Student: The target is a TfoX family protein from Alphaproteobacteria, possibly a single domain: MRRSQDFFEIDLATARKPDFVDFLEAEFNRLVKVETLRFFGGWQFRAAGKQFAILMRDVLYFIADPAMRAELEAAGSQPFSYHKDGRLVVVGRYFSAPDDVMDDIDKLHHWTARAINIS

The starting binder is an antibody Fv: VH: EVQLVQSGAEVKKPGDSLKISCKGSGYTFEDYAIGWVRQKPGKGLEWMGIISTFLGLERYSPSSLGQVSISVDKSISTAYLQWSSLKASDTAMYYCARIEERYSDGGSSLVFEYWGQGTLVTVSS VL: QSVLTQPPSVSAAPGQKVTISCSGSNSNIGSHGVSWYQQLPETAPKLLIYENNKRPSGIPDRFSGSKSGTSATLGITGLQTGDEADYYCGTLDASLNTYVFGTGTKVTVL

Structure prediction before any mutation:
């Protein structure tokens, strides 16, 4: 799922933590100790001080190296992108979780473990 | 270690343009926002704005909106503060700071743990 | 307009305790974590306290912070001549969707 320019109303002071963030944090903590922080209008997840995933406008993205990127692309994942000044900006460091991770927790854990090991 | 190194002092005239820099090192630049803080002579700290180093997107304080531009060049881990036309009232010390965005006790917070050394900008006729 | 108000100055003898208040509103201190910054003469600000009462590594425990309602307090015990500086509170403000600093307090060691 591609992010649009709509992400870019930066809301520094938004206080509400979504239930989905709590869910992700709980599932990630089953693998390793995870810290959840804000990330520029969204959320980030760190293990041992290193970011491995972000949640932007309800889409989960993993940090991916070239090998993991190839696997994620094969699963239908897209890089994080947004529009700025009428141009598409692609941030190839982050790739969306495959669509089926929310219906298959073992797949969520698999990709999470992959992303954490890159860090 | 984490360092933010700013460009040197500037002496300018009203109407001049200016771009000052803040280079981050010792950390993953895209993992943290950069903020700019102004301090006019004899005055307190004034928040100017923040930029996502990852998104390249900025938000300004009301007093800075339309007055300055904040930008980044990720390839050299550097943030910028830029004026198209300086005024005498722009005379100030300008600090950059690395910002960690946190959430605790039911609310968001910004933490400015690492600061640059400051860039003194003097604008006089 | 959201303004974080601090006393302009406080003073005490070496070894004494000072407290610095920071008065805000529900849109800032009441809703968000408060930080405190020390600015020694002719230097950049330095983080002393974050998230109301937490100290970053390297900050001695004679610096403490607390928050009650819409007010925050910085405490400095065992005052030393090297503590002579300006001190600022800071936090987010929901109504402005921006960061705000307090008006600043000069600490003088007598």
């Amino acid at each position: 799922m591609r992010r649009s320019q709509d992400f870019f109303e930066i809301d520094l002071a938004t206080a509400r933590k979504p239930d989905f963030v709590d869910f992700l944090e709980a599932e990630f903590n089953r693998l390793v100790k995870v810290e959840t922080l804000r990330f520029f209008g969204g959320w980030q997840f760190r293990a041992a001080g290193k970011q491995f995933a972000i949640l932007m406008r309800d889409v989960l993205y993993f940090i991916a190296d070239p090998a993991m990127r190839a696997e994620l692309e094969a699963a239908g994942s897209q890089p994080f992108s947004y529009h700025k000044d009428g141009r598409l900006v692609v941030v190839g460091r982050y790739f969306s979780a495959p669509d089926d991770v929310m219906d298959d927790i073992d797949k969520l854990h698999h990709w999470t473990a992959r992303a954490i090991n890159i860090s | 270690e984490v360092q933010l190194v700013q460009s040197g002092a500037e002496v300018k005239k009203p109407g001049d343009s200016l771009k000052i820099s803040c280079k981050g090192s010792g950390y993953t630049f895209e993992d943290y926002a950069i903020g700019w803080v102004r301090q006019k002579p004899g005055k307190g700290l004034e928040w100017m704005g923040i930029i996502s180093t990852f998104l390249g997107l900025e938000r300004y304080s009301p007093s800075s909106l339309g007055q300055v531009s904040i930008s980044v060049d990720k390839s050299i881990s550097t943030a910028y503060l830029q004026w198209s036309s300086l005024k005498a009232s722009d005379t100030a010390m300008y600090y950059c700071a690395r910002i960690e965005e946190r959430y605790s006790d039911g609310g968001s917070s910004l933490v400015f743990e690492y600061w640059g050394q400051g860039t003194l900008v003097t604008v006089s006729s | 307009q959201s303004v974080l108000t601090q006393p302009p100055s406080v003073s005490a003898a070496p070894g004494q305790k000072v407290t610095i208040s920071c008065s805000g509103s529900n849109s800032n201190i009441g809703s968000h974590g408060v930080s405190w910054y020390q600015q020694l003469p002719e230097t950049a600000p330095k983080l002393l306290i974050y998230e109301n009462n937490k100290r970053p590594s390297g900050i001695p425990d004679r610096f403490s912070g607390s928050k009650s309602g819409t007010s925050a307090t910085l405490g400095i015990t065992g005052l030393q001549t090297g503590d002579e500086a300006d001190y600022y509170c800071g936090t987010l403000d929901a109504s402005l969707n921006t960061y705000v600093f307090g008006t600043g307090t000069k600490v003088t060691v007598l």

Where do they meet?

Tutor: Binder residues carry HC or LC for heavy or light chain, numbered sequentially along each; unprefixed residues are the target's. HC CDR2 lies against an aromatic patch including Phe8, Phe39, Phe40, Phe80 and Tyr82. HC CDR3 follows the strand around Arg38, HC CDR1 reaches Arg46 and Arg93, and the light chain meets the loop at Leu12 and Ala13. All structures and binding changes here are computed, not measured. Each trial is compared with the baseline, the best design so far.

Student: Evaluate HC arginine 102 to glutamine with HC tyrosine 103 to aspartate: better, worse or equivalent?

Tutor: A far worse binder, by prediction. In the baseline, HC Arg102 forms a salt bridge with Glu35, and HC Tyr103 rests against Ala15, Lys17, Arg38 and Trp43. The variant cannot be placed reliably, and either loss could be responsible.

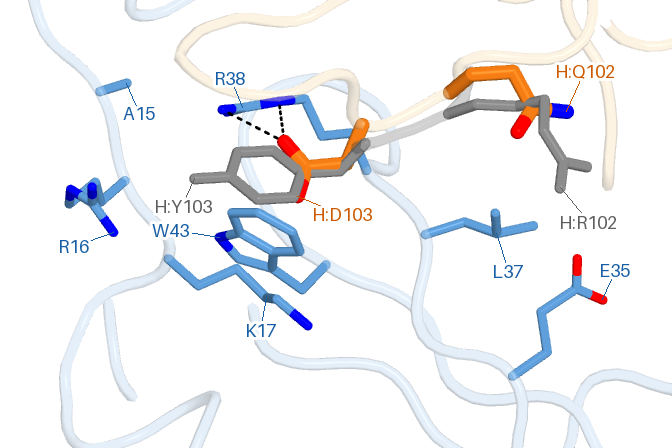
HC arginine 102 to glutamine and tyrosine 103 to aspartate near Glu35, Arg38 and Trp43, with old side chains gray, new ones orange and target residues blue. Dashes in these pictures mark polar contacts in a single prediction; only those that persist from model to model count as bonds in the text.

Student: After HC leucine 55 to methionine, does the binder attach better?

Tutor: No, it is predicted to attach about as before. Methionine keeps Phe80 and the backbone hydrogen bond to Tyr82, but trades side-chain contact with Phe8 and Tyr82 for Phe40, apparently an even exchange.

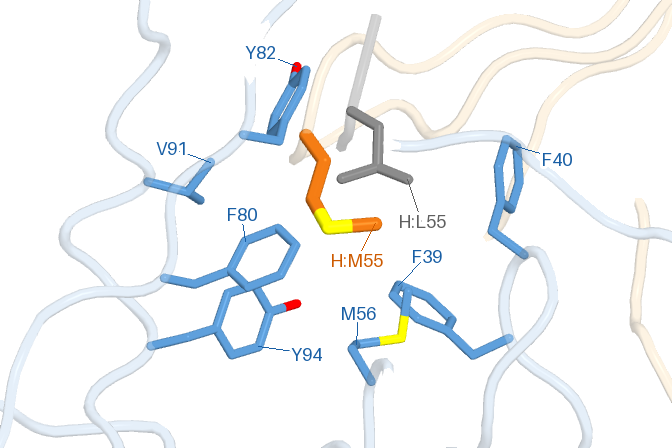
HC leucine 55 to methionine among Phe40, Phe80 and Tyr82.

Student: Suppose HC leucine 57 to serine and HC glutamate 101 to lysine are present. Is the binder poorer?

Tutor: Yes, it is modelled as far poorer, with no dependable placement. Baseline HC Leu57 touches Phe8, Tyr82 and Lys84, while HC Glu101 lies along Arg38 to Phe40 and hydrogen-bonds to the Phe40 backbone. A positive charge beside Arg38 may be unwelcome, though the serine could also contribute.

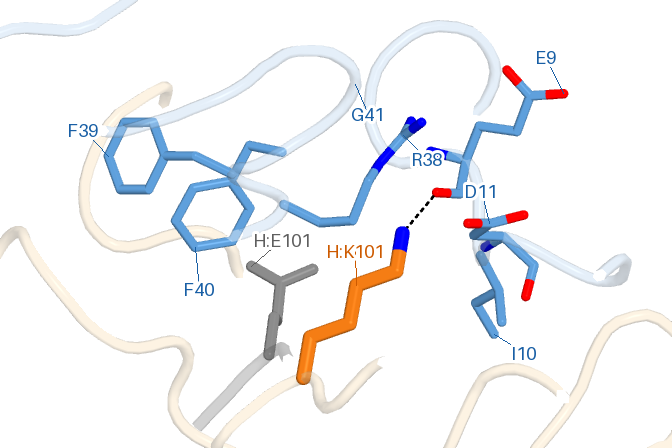
HC glutamate 101 to lysine beside Arg38, Phe39 and Phe40.

Student: Describe how the variant with HC glutamate 100 to tyrosine and HC glutamate 101 to leucine binds.

Tutor: It is predicted to bind far more weakly than the baseline, and its position is uncertain. Neither replacement can reproduce the acids' roles: HC Glu100 pairs with Arg46, and the HC Glu101 side chain bonds to the Phe40 backbone.

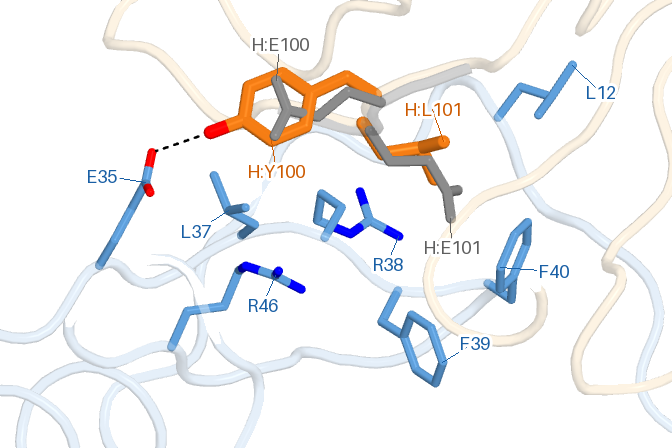
HC glutamate 100 to tyrosine and glutamate 101 to leucine near Arg38, Phe40 and Arg46.

Student: What happens with HC isoleucine 51 to leucine?

Tutor: Computed binding is roughly unchanged. Isoleucine only grazes Phe40, and leucine makes no lasting target contact, so little seems to be at stake.

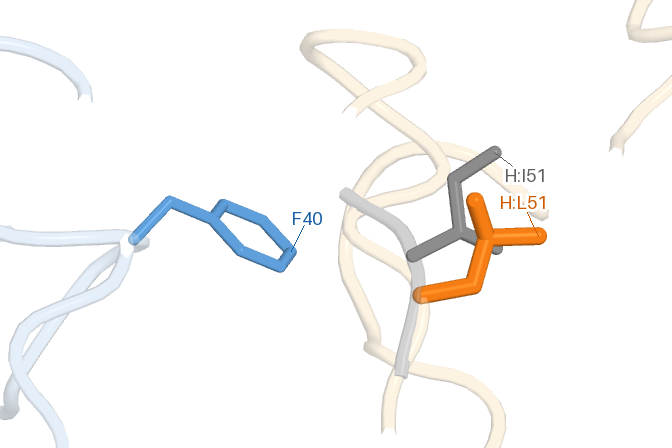
HC isoleucine 51 to leucine near Phe40.

Student: Does HC isoleucine 51 to tyrosine reduce affinity?

Tutor: Yes, it reduces predicted affinity. Tyrosine gains a hydrogen bond to Lys84, but HC Ile50 and HC Glu101 lose their packing against Phe40. The bulky ring may unsettle the surrounding loops.

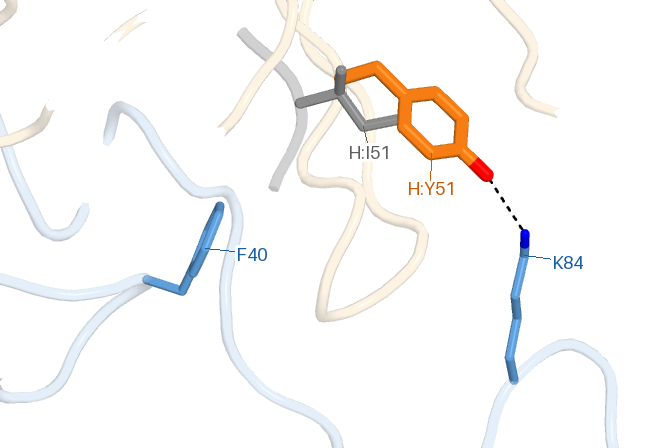
HC isoleucine 51 to tyrosine with Phe40 and Lys84.

Student: Evaluate HC aspartate 31 to glutamate.

Tutor: A better binder, by prediction, and the new baseline. The salt bridge to Arg93 survives, and the longer side chain also touches Gln51. HC Tyr32 gains a hydrogen bond to Arg46 too. Extra reach with the same charge probably suits this edge.

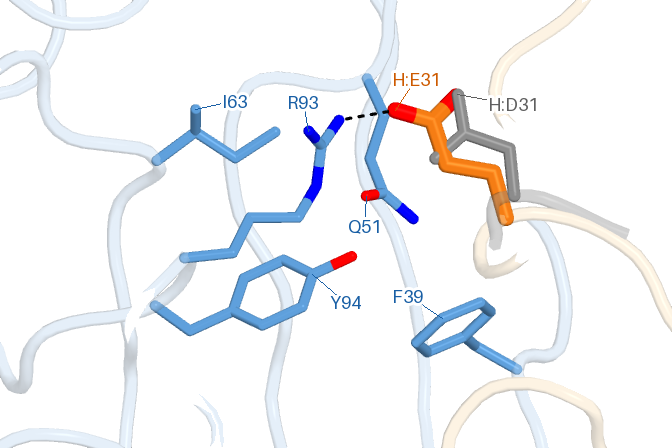
HC aspartate 31 to glutamate near Gln51 and Arg93.

Student: After HC leucine 55 to phenylalanine and LC histidine 32 to asparagine, does it attach better?

Tutor: No, it is expected to attach less well. Phenylalanine adds Phe40 and Met56 to leucine's contacts, but asparagine gives up histidine's packing and hydrogen bond at Ala13. That loss may outweigh the gain, though the pair doesn't separate them.

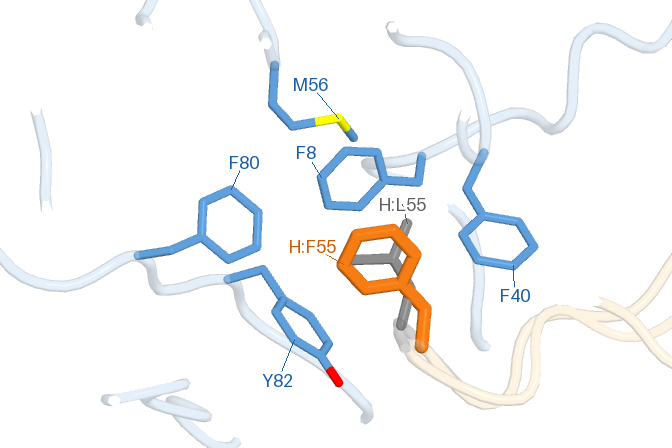
HC leucine 55 to phenylalanine among Phe8, Phe40, Met56, Phe80 and Tyr82.

Student: Suppose we have HC leucine 55 to serine and HC glutamate 101 to arginine. Is the binder poorer?

Tutor: Yes, far poorer in the prediction, with no trustworthy bound arrangement. Serine is too small to cover Phe8, Phe80 and Tyr82 as leucine does, and arginine puts a positive charge beside Arg38. Either could be costly.

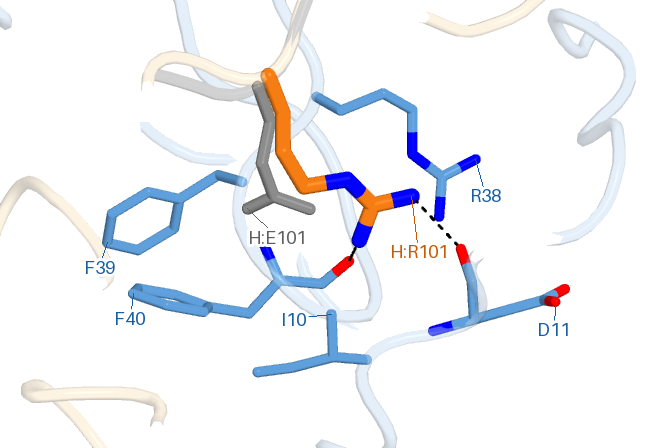
HC glutamate 101 to arginine beside Arg38 and Phe40.

Student: Describe how the LC alanine 94 to serine variant binds.

Tutor: It is modelled to bind much as the baseline does. Alanine brushes Ala13 and Thr14, while serine hydrogen-bonds to the Ala13 backbone. Such a peripheral bond may merely replace one to water.

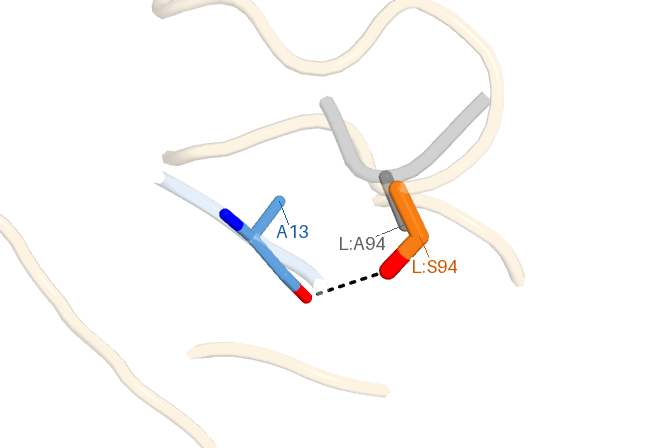
LC alanine 94 to serine next to Ala13.

Student: What happens with HC leucine 57 to glutamate and HC glutamate 101 to aspartate?

Tutor: Predicted binding stays about level. HC Glu57 only skims Phe8 and Ile10, which leucine leans against. HC Asp101 loses the Phe40 contacts but stays against Arg38, bonding backbone to backbone. Keeping the negative charge there may be what makes this tolerable.

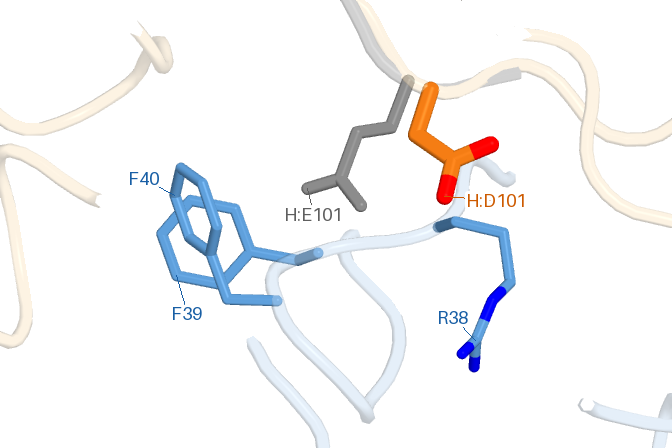
HC glutamate 101 to aspartate alongside Arg38, Phe39 and Phe40.

Student: Does HC phenylalanine 54 to leucine with HC leucine 55 to phenylalanine reduce affinity?

Tutor: No, it greatly raises predicted affinity, and both carry forward. HC Leu54 keeps Phe39, Phe40 and Val91 while releasing Ile54, Phe80 and Tyr94. HC Phe55 spans Phe8, Phe40, Met56, Phe80 and Tyr82, and its backbone bonds to Lys84. The same ring loses ground when paired with LC Asn32, so context matters: perhaps the smaller neighbor lets it settle, or keeping LC His32 lets its benefit show.

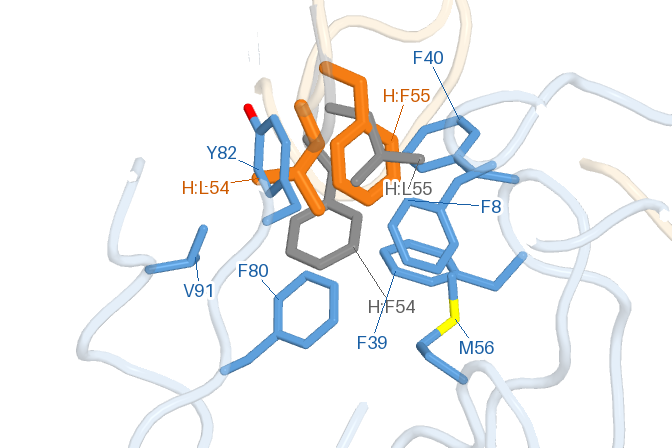
HC phenylalanine 54 to leucine and leucine 55 to phenylalanine among Phe8, Phe39, Phe40, Phe80 and Tyr82.

Student: Evaluate HC leucine 57 to lysine with HC glycine 107 to serine.

Tutor: A better binder, as computed, so both join the baseline. HC Leu57 by now only grazes Phe7, whereas lysine lies against Phe8 and Glu9, where a positive charge plausibly helps. Serine brushes Thr14, unlike glycine, and neighboring HC Ser108 gains a backbone hydrogen bond there. The credit can't be divided.

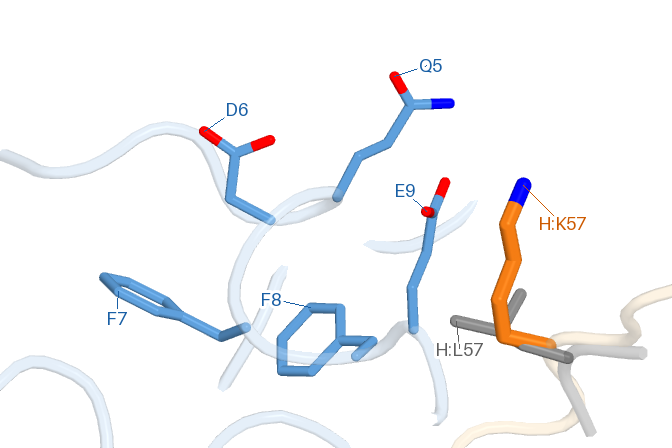
HC leucine 57 to lysine near Phe7, Phe8 and Glu9.

Student: After HC serine 52 to threonine and HC phenylalanine 55 to tyrosine, does it attach better?

Tutor: No, it is predicted to attach far less well. Threonine keeps serine's contacts with Ile10 and Phe40. Tyrosine picks up Phe7 but loses Met56, Phe80 and the bond to Lys84. Its hydroxyl may fit this hydrophobic patch badly, though threonine could share the blame.

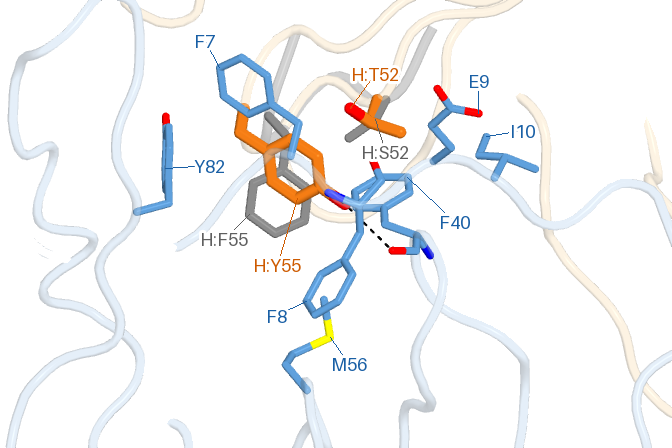
HC serine 52 to threonine and phenylalanine 55 to tyrosine near Phe8, Ile10, Phe40 and Tyr82.

Student: Suppose HC glutamate 31 to lysine and LC leucine 92 to isoleucine are present. Is the binder poorer?

Tutor: Yes, a poorer one is expected. Lysine still touches Gln51 but forfeits the salt bridge to Arg93, while isoleucine keeps the contact with Leu12. The charge reversal is the likelier cause.

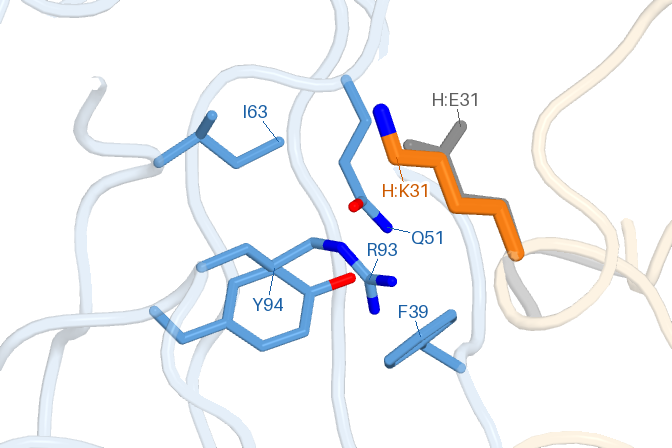
HC glutamate 31 to lysine near Gln51 and Arg93.

Student: Describe how the variant with HC serine 52 to threonine and LC histidine 32 to tyrosine binds.

Tutor: It is modelled to bind more weakly than the baseline. Tyrosine abandons histidine's hold on Ala13 and Thr14 for Leu12. Threonine again keeps serine's contacts, so these reveal no fault in it, yet both trials containing it fall back.

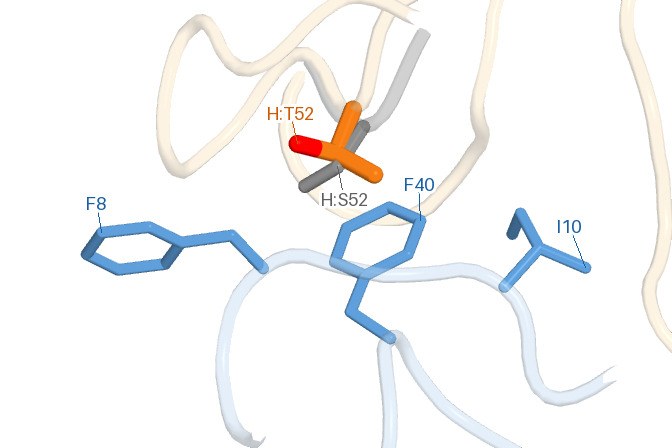
HC serine 52 to threonine beside Phe8, Ile10 and Phe40.

Student: What happens with HC leucine 54 to isoleucine and HC glycine 56 to arginine?

Tutor: Predicted binding gets far weaker. Isoleucine trades Phe39 for Tyr94. Arginine presses against Lys84, which glycine only skims, and takes over the backbone bond from HC Phe55. Adjacent positive charges, lost glycine flexibility or isoleucine's branching could each strain the loop.

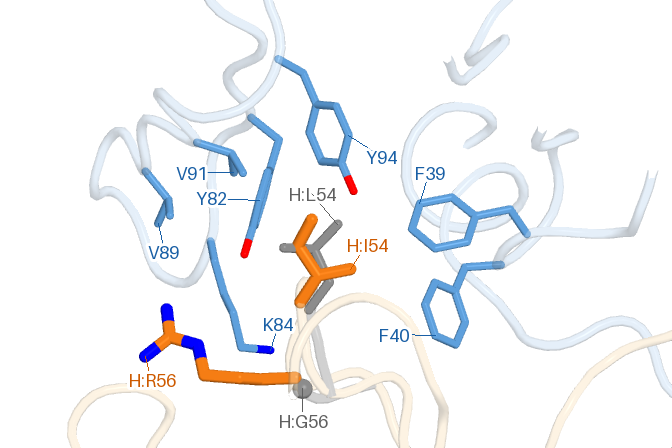
HC leucine 54 to isoleucine and glycine 56 to arginine near Phe39, Lys84 and Tyr94.

Student: Which design is best overall?

Tutor: The one carrying HC Glu31, Leu54, Phe55, Lys57 and Ser107. It is predicted to bind far better than the start, with a confidently modelled interface: VH: EVQLVQSGAEVKKPGDSLKISCKGSGYTFEEYAIGWVRQKPGKGLEWMGIISTLFGKERYSPSSLGQVSISVDKSISTAYLQWSSLKASDTAMYYCARIEERYSDGSSSLVFEYWGQGTLVTVSS VL: QSVLTQPPSVSAAPGQKVTISCSGSNSNIGSHGVSWYQQLPETAPKLLIYENNKRPSGIPDRFSGSKSGTSATLGITGLQTGDEADYYCGTLDASLNTYVFGTGTKVTVL

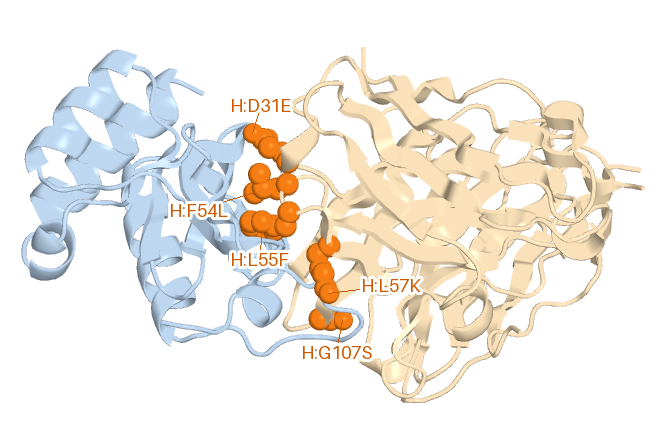
The whole final complex, with the target pale blue, the binder pale orange and side chains that differ from the start as orange spheres.

Student: What does this target want from a binder?

Tutor: The predictions favor leucine at HC 54 together with phenylalanine at HC 55, filling the aromatic patch around Phe40. They favor acids at HC 31, 100 and 101, facing Arg93, Arg46 and Arg38, and keeping HC Arg102 by Glu35 and HC Tyr103 by Trp43. Lysine at HC 57 near Glu9, with serine at HC 107, also fares well, as does keeping LC His32 against Ala13 and Thr14.

They disfavor tyrosine at HC 51. With less certainty, since these substitutions come in pairs, they argue against positive charges at HC 31, 56 or 101, hydroxyl-bearing side chains at HC 55, and branching next to the backbone at HC 52 or 54.